A nanobody against nucleoside 2-deoxyribosyltransferase

The site on nucleoside 2-deoxyribosyltransferase posed a problem of mixed chemistry. A helix presented methionine and tryptophan right beside acidic and amide side chains, with basic residues in nearby loops. A binder had to cover the greasy groups without stranding the polar ones away from water.

Target sequence: MKPTVYLAGPITGTSYDECADWRDQVKMWLAPSIVAYSPLRSKQYLRNETNVKDAYDEFVLSTQRGIYTRDLYDCRTKDLIFVNFLGAQKVSIGTVMEIAWAAAFNKLIVLVMEKEGNIHEHSMLREACPLRAETLEDGLFITKALLLP

Starting nanobody: DVQLVESGGGLVHPGGSLRLSCAASGRTSSIKRMGWFRQAPGKDREFVAAISWSNGDAYYADSVQGRFTISRDNDKNSVYLQMNSLKPEDTAVYYCAAIAPKLGSGRLTDTFYWGRGTQVTVSS

Backbone model:
């Protein structure tokens, strides 16, 4: 069975393109050896959003309960949680919760974040995410080294 | 930046074949990987195939493994997708994609470049 990765990172307050494009890039880098799961999967109804909202009550996967339920399930069931905080302008509480869930579930976590100055820098994230990189490319190298022979 | 132009799409019967081409232009010397995604109406864009520019390793989605072949021509900065044994499920807009560093970035941040897409329709 192929190893699995959940692609965590800010969505609310970003454009759909900002949050989807790096996830597509990661999928292409990891394919086909590692299967990457995006929280945006089956949500193409968001594709024209320039400022993604916290919830969309008309879509079951994008209600507050729907988002919480699937994001928690993904953090519990995937082998590795890949976190991209590059360029974040606001704290993503949802992503921080996913890191906390992944840590509690004893998952592998790879954190991609600037060396300095990222708004998410915090001692608890440093403790939860010892495998840290400053670029997507380096984060993907670590991910492959952890999951592939 | 990098510009990508697809060609070769069309209408074909089930079991038929098509060959897609994608030519890259602009700042092509830094391309790290090129490949194909596809999107059917009302569905998510999905990975199809990719090829590493440095070593030529090819990668395929499970749904196309054994039927599709990706290849490259480094001199022409082009990739090709040979699609055999086509099925109605392969009907989609096929997008060429490339991973390369963002123009003007002081960071080692790669960016995804997309083509405009070419329609492939598999219908009896």
């Amino acid at each position: 069975m192929k190893p699995t990765v959940y692609l965590a990172g800010p969505i609310t307050g970003t454009s759909y393109d900002e949050c989807a494009d790096w996830r597509d890039q990661v999928k292409m880098w990891l394919a086909p050896s590692i299967v990457a799961y995006s929280p945006l999967r089956s949500k193409q109804y968001l594709r024209n959003e320039t400022n993604v909202k916290d919830a969309y009550d008309e879509f079951v996967l994008s209600t507050q309960r729907g988002i919480y339920t699937r994001d928690l399930y993904d953090c519990r069931t995937k082998d590795l949680i890949f976190v991209n905080f590059l360029g974040a302008q606001k704290v993503s509480i949802g992503t921080v919760m996913e890191i906390a869930w992944a840590a509690a579930f004893n998952k592998l976590i790879v954190l991609v974040m600037e060396k300095e100055g990222n708004i998410h820098e915090h001692s608890m994230l440093r403790e939860a995410c010892p495998l840290r990189a400053e670029t997507l490319e380096d984060g993907l190298f670590i991910t492959k080294a952890l999951l592939l022979p | 930046d990098v510009q990508l132009v697809e060609s070769g799409g069309g209408l074909v019967h089930p079991g038929g074949s098509l060959r897609l081409s994608c030519a890259a232009s602009g700042r092509t010397s830094s391309i790290k990987r090129m490949g194909w995604f596809r999107q059917a109406p009302g569905k998510d864009r999905e990975f199809v195939a990719a090829i590493s520019w440095s070593n030529g390793d090819a990668y395929y989605a499970d749904s196309v493994q054994g039927r599709f072949t990706i290849s490259r021509d480094n001199d022409k900065n082009s990739v090709y997708l040979q699609m055999n044994s086509l099925k109605p499920e392969d009907t989609a807009v096929y997008y060429c994609a490339a991973i390369a560093p963002k123009l003007g970035s002081g960071r080692l941040t790669d960016t995804f470049y997309w083509g405009r897409g070419t329609q492939v329709t598999v219908s009896s």

Every structure and binding outcome here was computed, and none came from experiment. Numbering runs sequentially along each chain, not by an antibody scheme. Each step mutated the reference, the best binder up to that point.

Step 1. The binder received G35→D, R107→P and F112→Y. F112 had packed against the target's D24, Q25 and M28, while G35 grazed M28 and R107 grazed G87. The variant was predicted to bind less avidly than the reference. It had no reliable pose. A charge near methionine, a stiffer CDR3 or the added hydroxyl could each have been responsible.

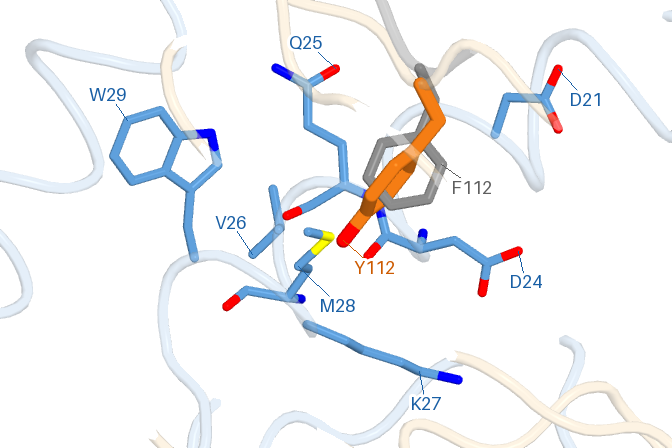
F112→Y overlaid on the earlier pose near D24, Q25 and M28, with the old side chain gray, the new one orange and target residues blue. Each close-up shows one of several predicted models, with close polar atoms joined by dashes; the discussion ignores those that don't recur across predictions.

Step 2. I99→L changed a CDR3 residue resting on the target's Q25, M28 and W29. Introducing it lowered the predicted affinity. No dependable pose emerged. Leucine only moves a branch outward, so the fit was probably sensitive to shape in these surroundings.

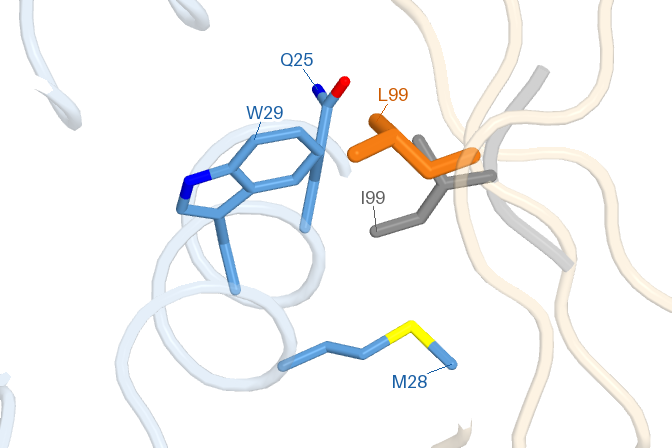
I99→L beside target Q25, M28 and W29.

Step 3. I99→S, L108→I and F112→W came together. I99 and F112 had shared the target's Q25 and M28, and L108 brushed T135. The mutant was expected to bind less avidly than the reference. Its placement was uncertain. Serine removed nonpolar surface while tryptophan added bulk, and either may have spoiled the packing.

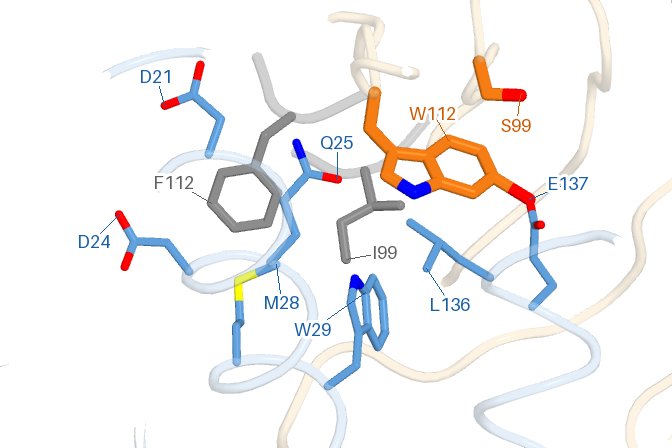
F112→W and I99→S near target D24, Q25, M28 and W29.

Step 4. The mutations were R33→F, A97→G and D110→E. R33 in CDR1 had packed on the target's M28 and W29 and hydrogen-bonded to their backbone. A97 skimmed M28, and D110 lay near the similarly charged E137. Carrying these changes, the binder was modelled to attach less firmly. No pose was convincing. Phenylalanine cannot donate arginine's hydrogen bonds, one possible cause.

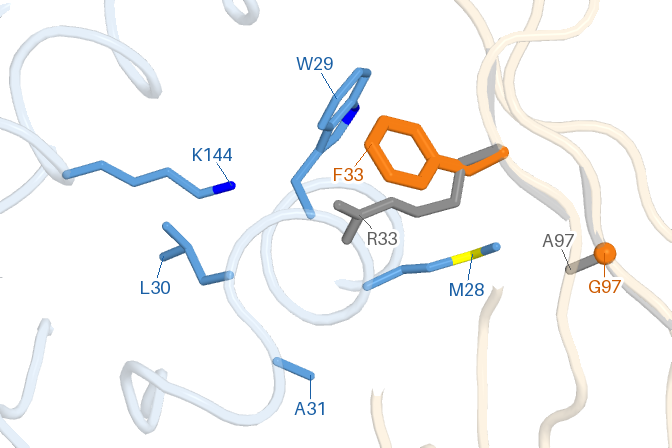
R33→F and A97→G overlaid on the earlier pose by target M28 and W29.

Step 5. R33→Y, L108→E and D110→F removed two like-charge pairings, R33 with target K144 and D110 with target E137, and replaced the leucine brushing T135. The variant was predicted to bind less avidly than the reference. It found no settled pose. Any relief from repulsion may have been outweighed by losing arginine's backbone bonds.

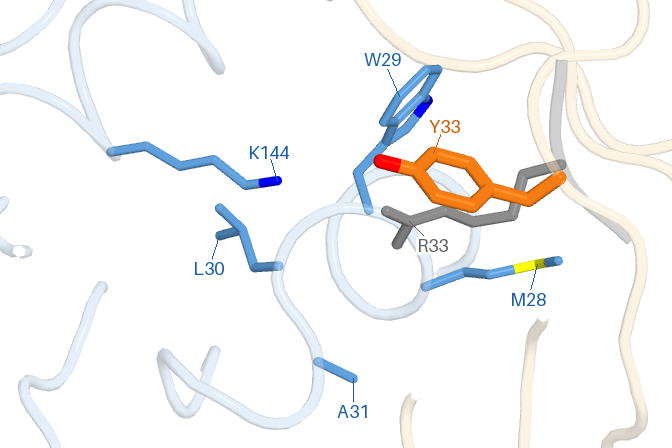
R33→Y overlaid on the earlier pose near target M28, W29 and K144.

Step 6. K32→L joined R33→Y and D110→H. K32 had packed on the target's W29 and formed a salt bridge with E137, next to R33's hold on M28 and W29. Introducing the three lowered the computed affinity. The pose was unresolved. Leucine cannot pair with glutamate, so CDR1 plausibly lost both polar anchors.

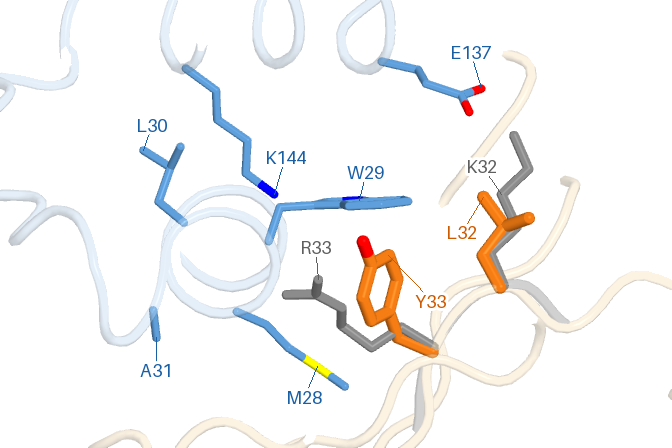
R33→Y and K32→L overlaid on the earlier pose near target W29 and E137.

Step 7. F112→T alone replaced the ring lying against the target's D24, Q25 and M28. The mutant was expected to bind less avidly than the reference. It could not be placed with confidence. Threonine was perhaps too small and polar to cover this stretch of helix.

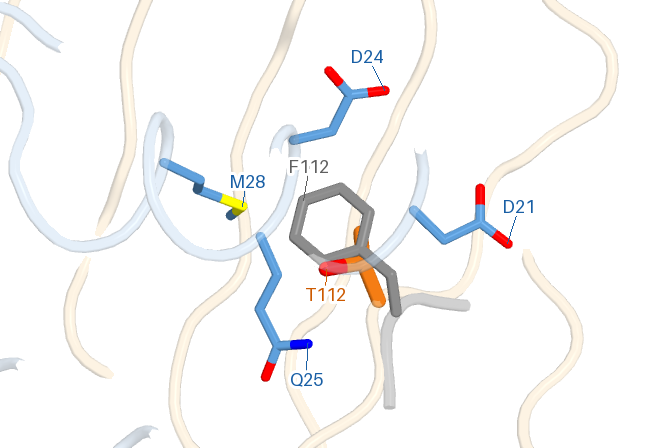
F112→T beside target D21, D24, Q25 and M28.

Step 8. I99→L, G104→S and F112→I altered both CDR3 residues packed around the target's Q25 and M28, plus a glycine with no steady contact. Carrying them, the binder was predicted to attach far more firmly, and it became the reference. L99 kept Q25, M28 and W29, while I112 covered D21, D24 and Q25, leaving M28. Binder W114 gained a hydrogen bond to D21, and S104 made no lasting contact. Since I99→L alone had fared worse, its effect evidently depended on its partners. The two aliphatic side chains may have fitted as a pair, though a contribution from S104 could not be excluded.

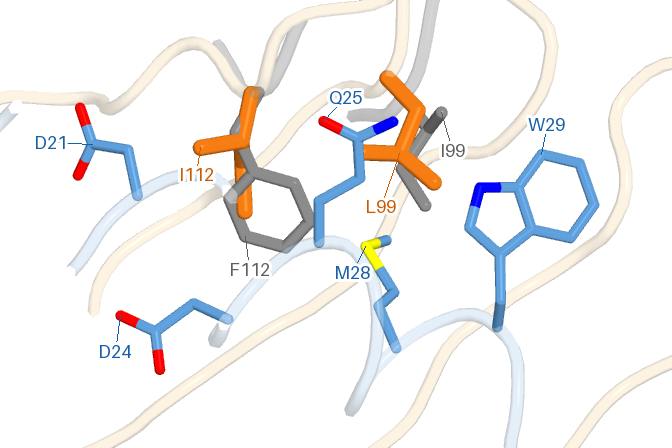
F112→I and I99→L along target D21, D24, Q25, M28 and W29.

Step 9. L99→W enlarged the residue seated on the target's Q25, M28 and W29. The variant was predicted to bind far less avidly than the reference. No trustworthy pose remained, suggesting that an indole was too large for the space.

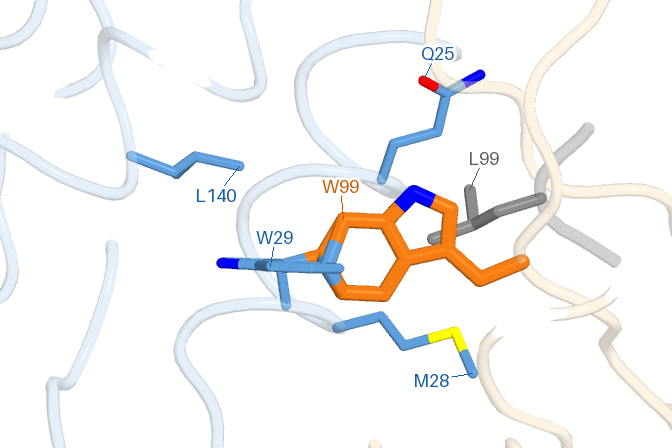
L99→W near target Q25, M28, W29 and L140.

Step 10. L99→S shrank the same residue on Q25, M28 and W29. Introducing it sharply lowered the predicted affinity. S99 only grazed W29, and the other two contacts vanished. A short hydroxyl side chain probably left the nonpolar patch uncovered.

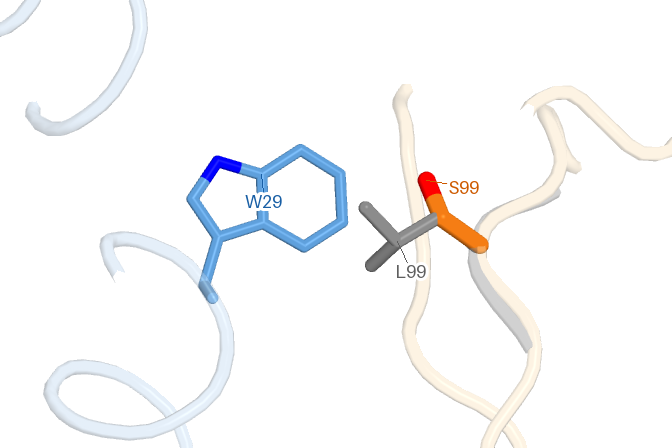
L99→S by target W29, with the old binder overlaid on the new pose.

Step 11. R33→Y, L99→E and T111→D were combined. R33 had bonded to the target's M28 backbone, it and L99 both touched W29, and T111 brushed Q25. The mutant was expected to bind far less avidly than the reference. Its pose was indeterminate. Burying a carboxylate against methionine and tryptophan would be costly, though the other mutations may have shared the blame.

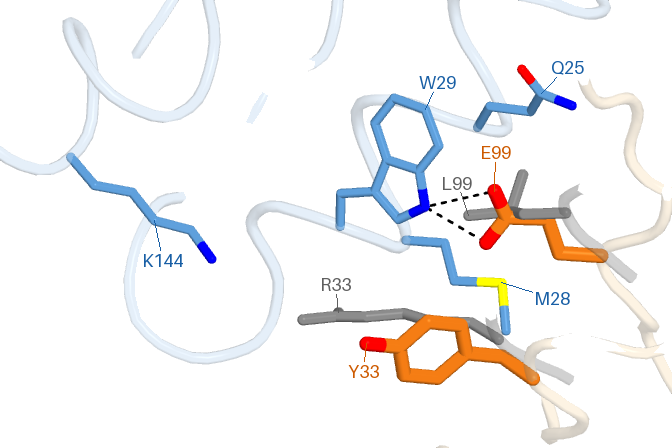
L99→E and R33→Y near target Q25, M28, W29 and K144.

Step 12. W53→M and G56→D changed CDR2 residues without steady target contacts, and T111→G changed one that skimmed the target's Q25. Carrying these, the binder was modelled to attach more firmly, and all three were kept. M53 and D56 stayed free of the target, G111 still skimmed Q25, and binder A97 now packed on M28. Glycine may have let CDR3 settle closer, but no mutation was tested separately.

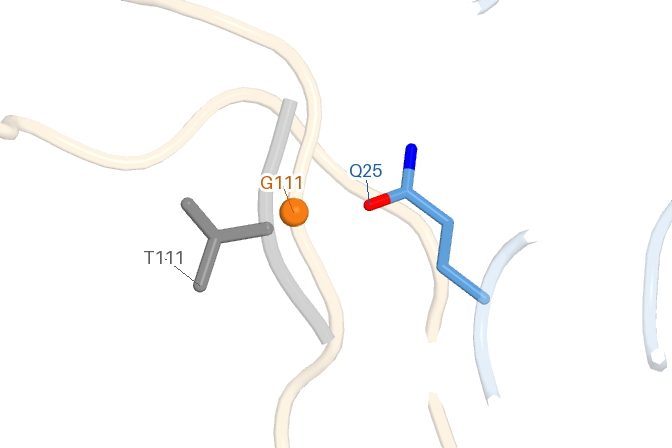
T111→G beside target Q25.

Step 13. L99→W was tried on the updated reference, where leucine still met the target's Q25, M28 and W29. The variant was predicted to bind far less avidly. Again there was no credible pose, so the intervening mutations had apparently made no room for the ring.

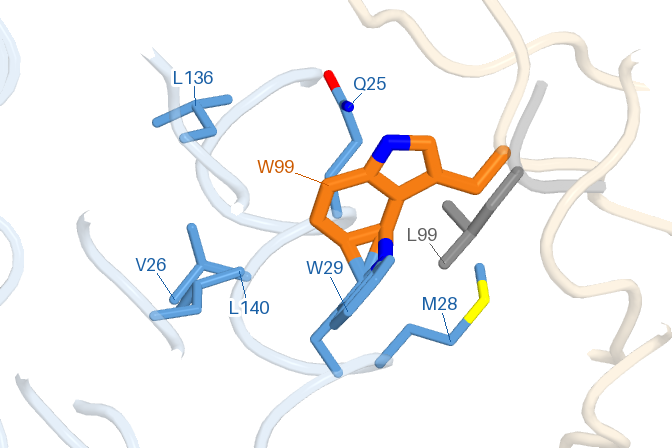
L99→W among target Q25, M28, W29, L136 and L140.

Step 14. L108→N replaced a CDR3 leucine that by then had no steady target contact. Introducing it raised the predicted affinity, and it entered the reference. N108 made no steady contact either, but the backbone of binder D110 gained a hydrogen bond to target Q25. The effect was presumably indirect, through the shape of the loop.

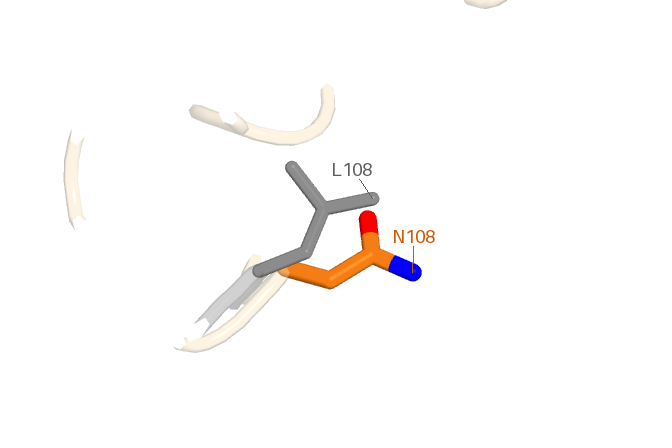
L108→N, with no target residue near enough to draw.

Step 15. K32→Y, L99→F and G111→H replaced the lysine paired with target E137, the leucine on Q25, M28 and W29, and the glycine brushing Q25. The mutant was expected to bind far less avidly than the reference. No clear pose was obtained. Losing the salt bridge and crowding the helix with rings were both plausible causes.

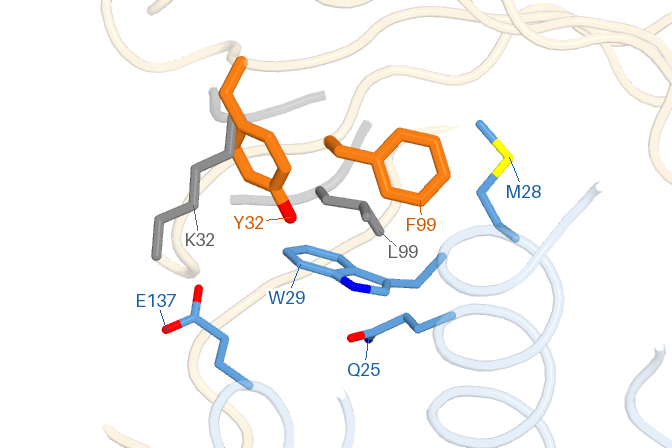
L99→F and K32→Y near target Q25, M28, W29 and E137.

Step 16. The mutations were Y59→D, R107→K and D110→Q. Y59 had packed on the target's P32, R107 grazed E114, and D110 bonded through its backbone to Q25 while lying near E137. Carrying them, the binder was predicted to attach far less firmly. D59 still touched P32, Q110 kept the backbone bond without the charge clash, and K107 lost contact. Elsewhere, binder F37 left D24 and W114 lost its bond to D21. Aspartate probably covered proline less well than tyrosine, but the local contacts did not explain these distant losses.

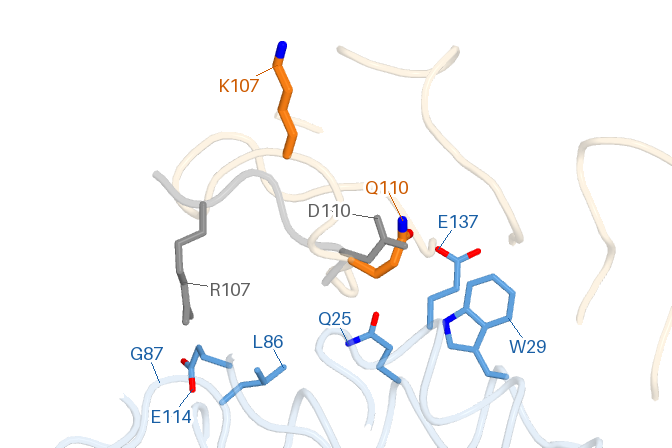
D110→Q and R107→K near target Q25, E114 and E137.

Step 17. A50→F, Y59→I and I112→H were made together. A50 had packed on the target's M28, Y59 on P32, and I112 on D21, D24 and Q25. The variant was predicted to bind far less avidly than the reference. It lacked a reliable pose. Phenylalanine may have crowded M28, or the polar imidazole may have fitted the helix poorly.

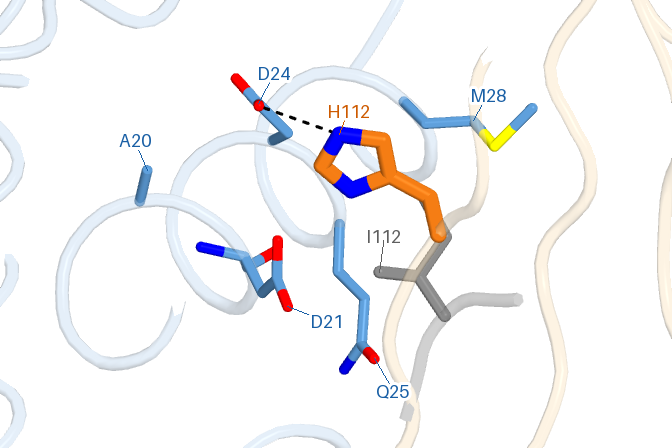
I112→H beside target D21, D24, Q25 and M28.

Step 18. R33→M accompanied A50→F and Y59→I. R33 had bonded to the target's M28 backbone and packed on M28 and W29, with A50 on M28 and Y59 on P32. Introducing the three greatly lowered the computed affinity. The pose was again uncertain. Methionine offers arginine's greasy stem without its hydrogen-bond donors, although the two mutations shared with step 17 might have sufficed.

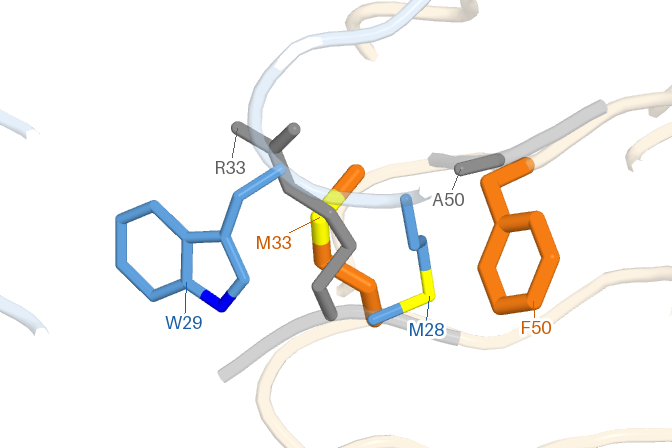
R33→M and A50→F beside target M28 and W29.

The best design was the reference from step 14, carrying W53→M, G56→D, I99→L, G104→S, L108→N, T111→G and F112→I. It had a confidently modelled interface and was predicted to bind far more strongly than the start.

Final nanobody: DVQLVESGGGLVHPGGSLRLSCAASGRTSSIKRMGWFRQAPGKDREFVAAISMSNDDAYYADSVQGRFTISRDNDKNSVYLQMNSLKPEDTAVYYCAALAPKLSSGRNTDGIYWGRGTQVTVSS

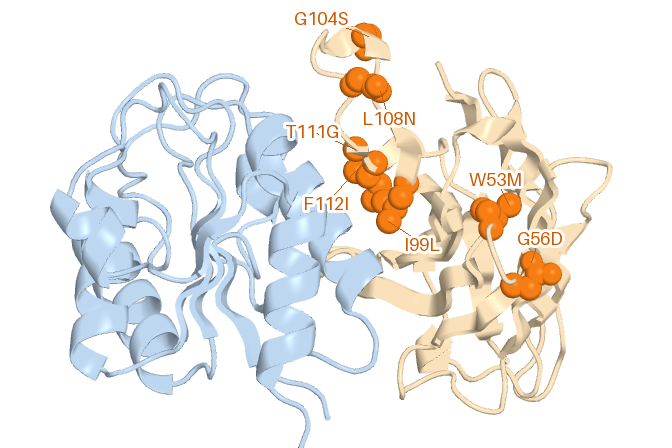
The final complex, with the target pale blue, the binder pale orange and the side chains that differ from the start as orange spheres.

The predictions favored close nonpolar packing around the target's M28 and W29, ringed by polar anchors. Binder F37, F47, A50 and A97 gathered on M28, and Y59 covered P32. The preferred CDR3 combination was two medium aliphatic side chains: L99 on Q25, M28 and W29, with I112 on D21, D24 and Q25. At the rim, K32 paired with target E137 and R33 bonded to the M28 backbone. The framework added D62 to K2, W114 to D21, and Q39 and D44 to Q44, though these were never varied.

The predictions disfavored tryptophan or serine at binder position 99 and threonine at 112. Variants that removed K32 or R33, or enlarged A50, also fared worse, always alongside other mutations. No variant that removed D110's charge near E137 came out ahead. Residues with little or no contact still mattered, with asparagine favored over leucine at 108, probably for how it let CDR3 meet the helix.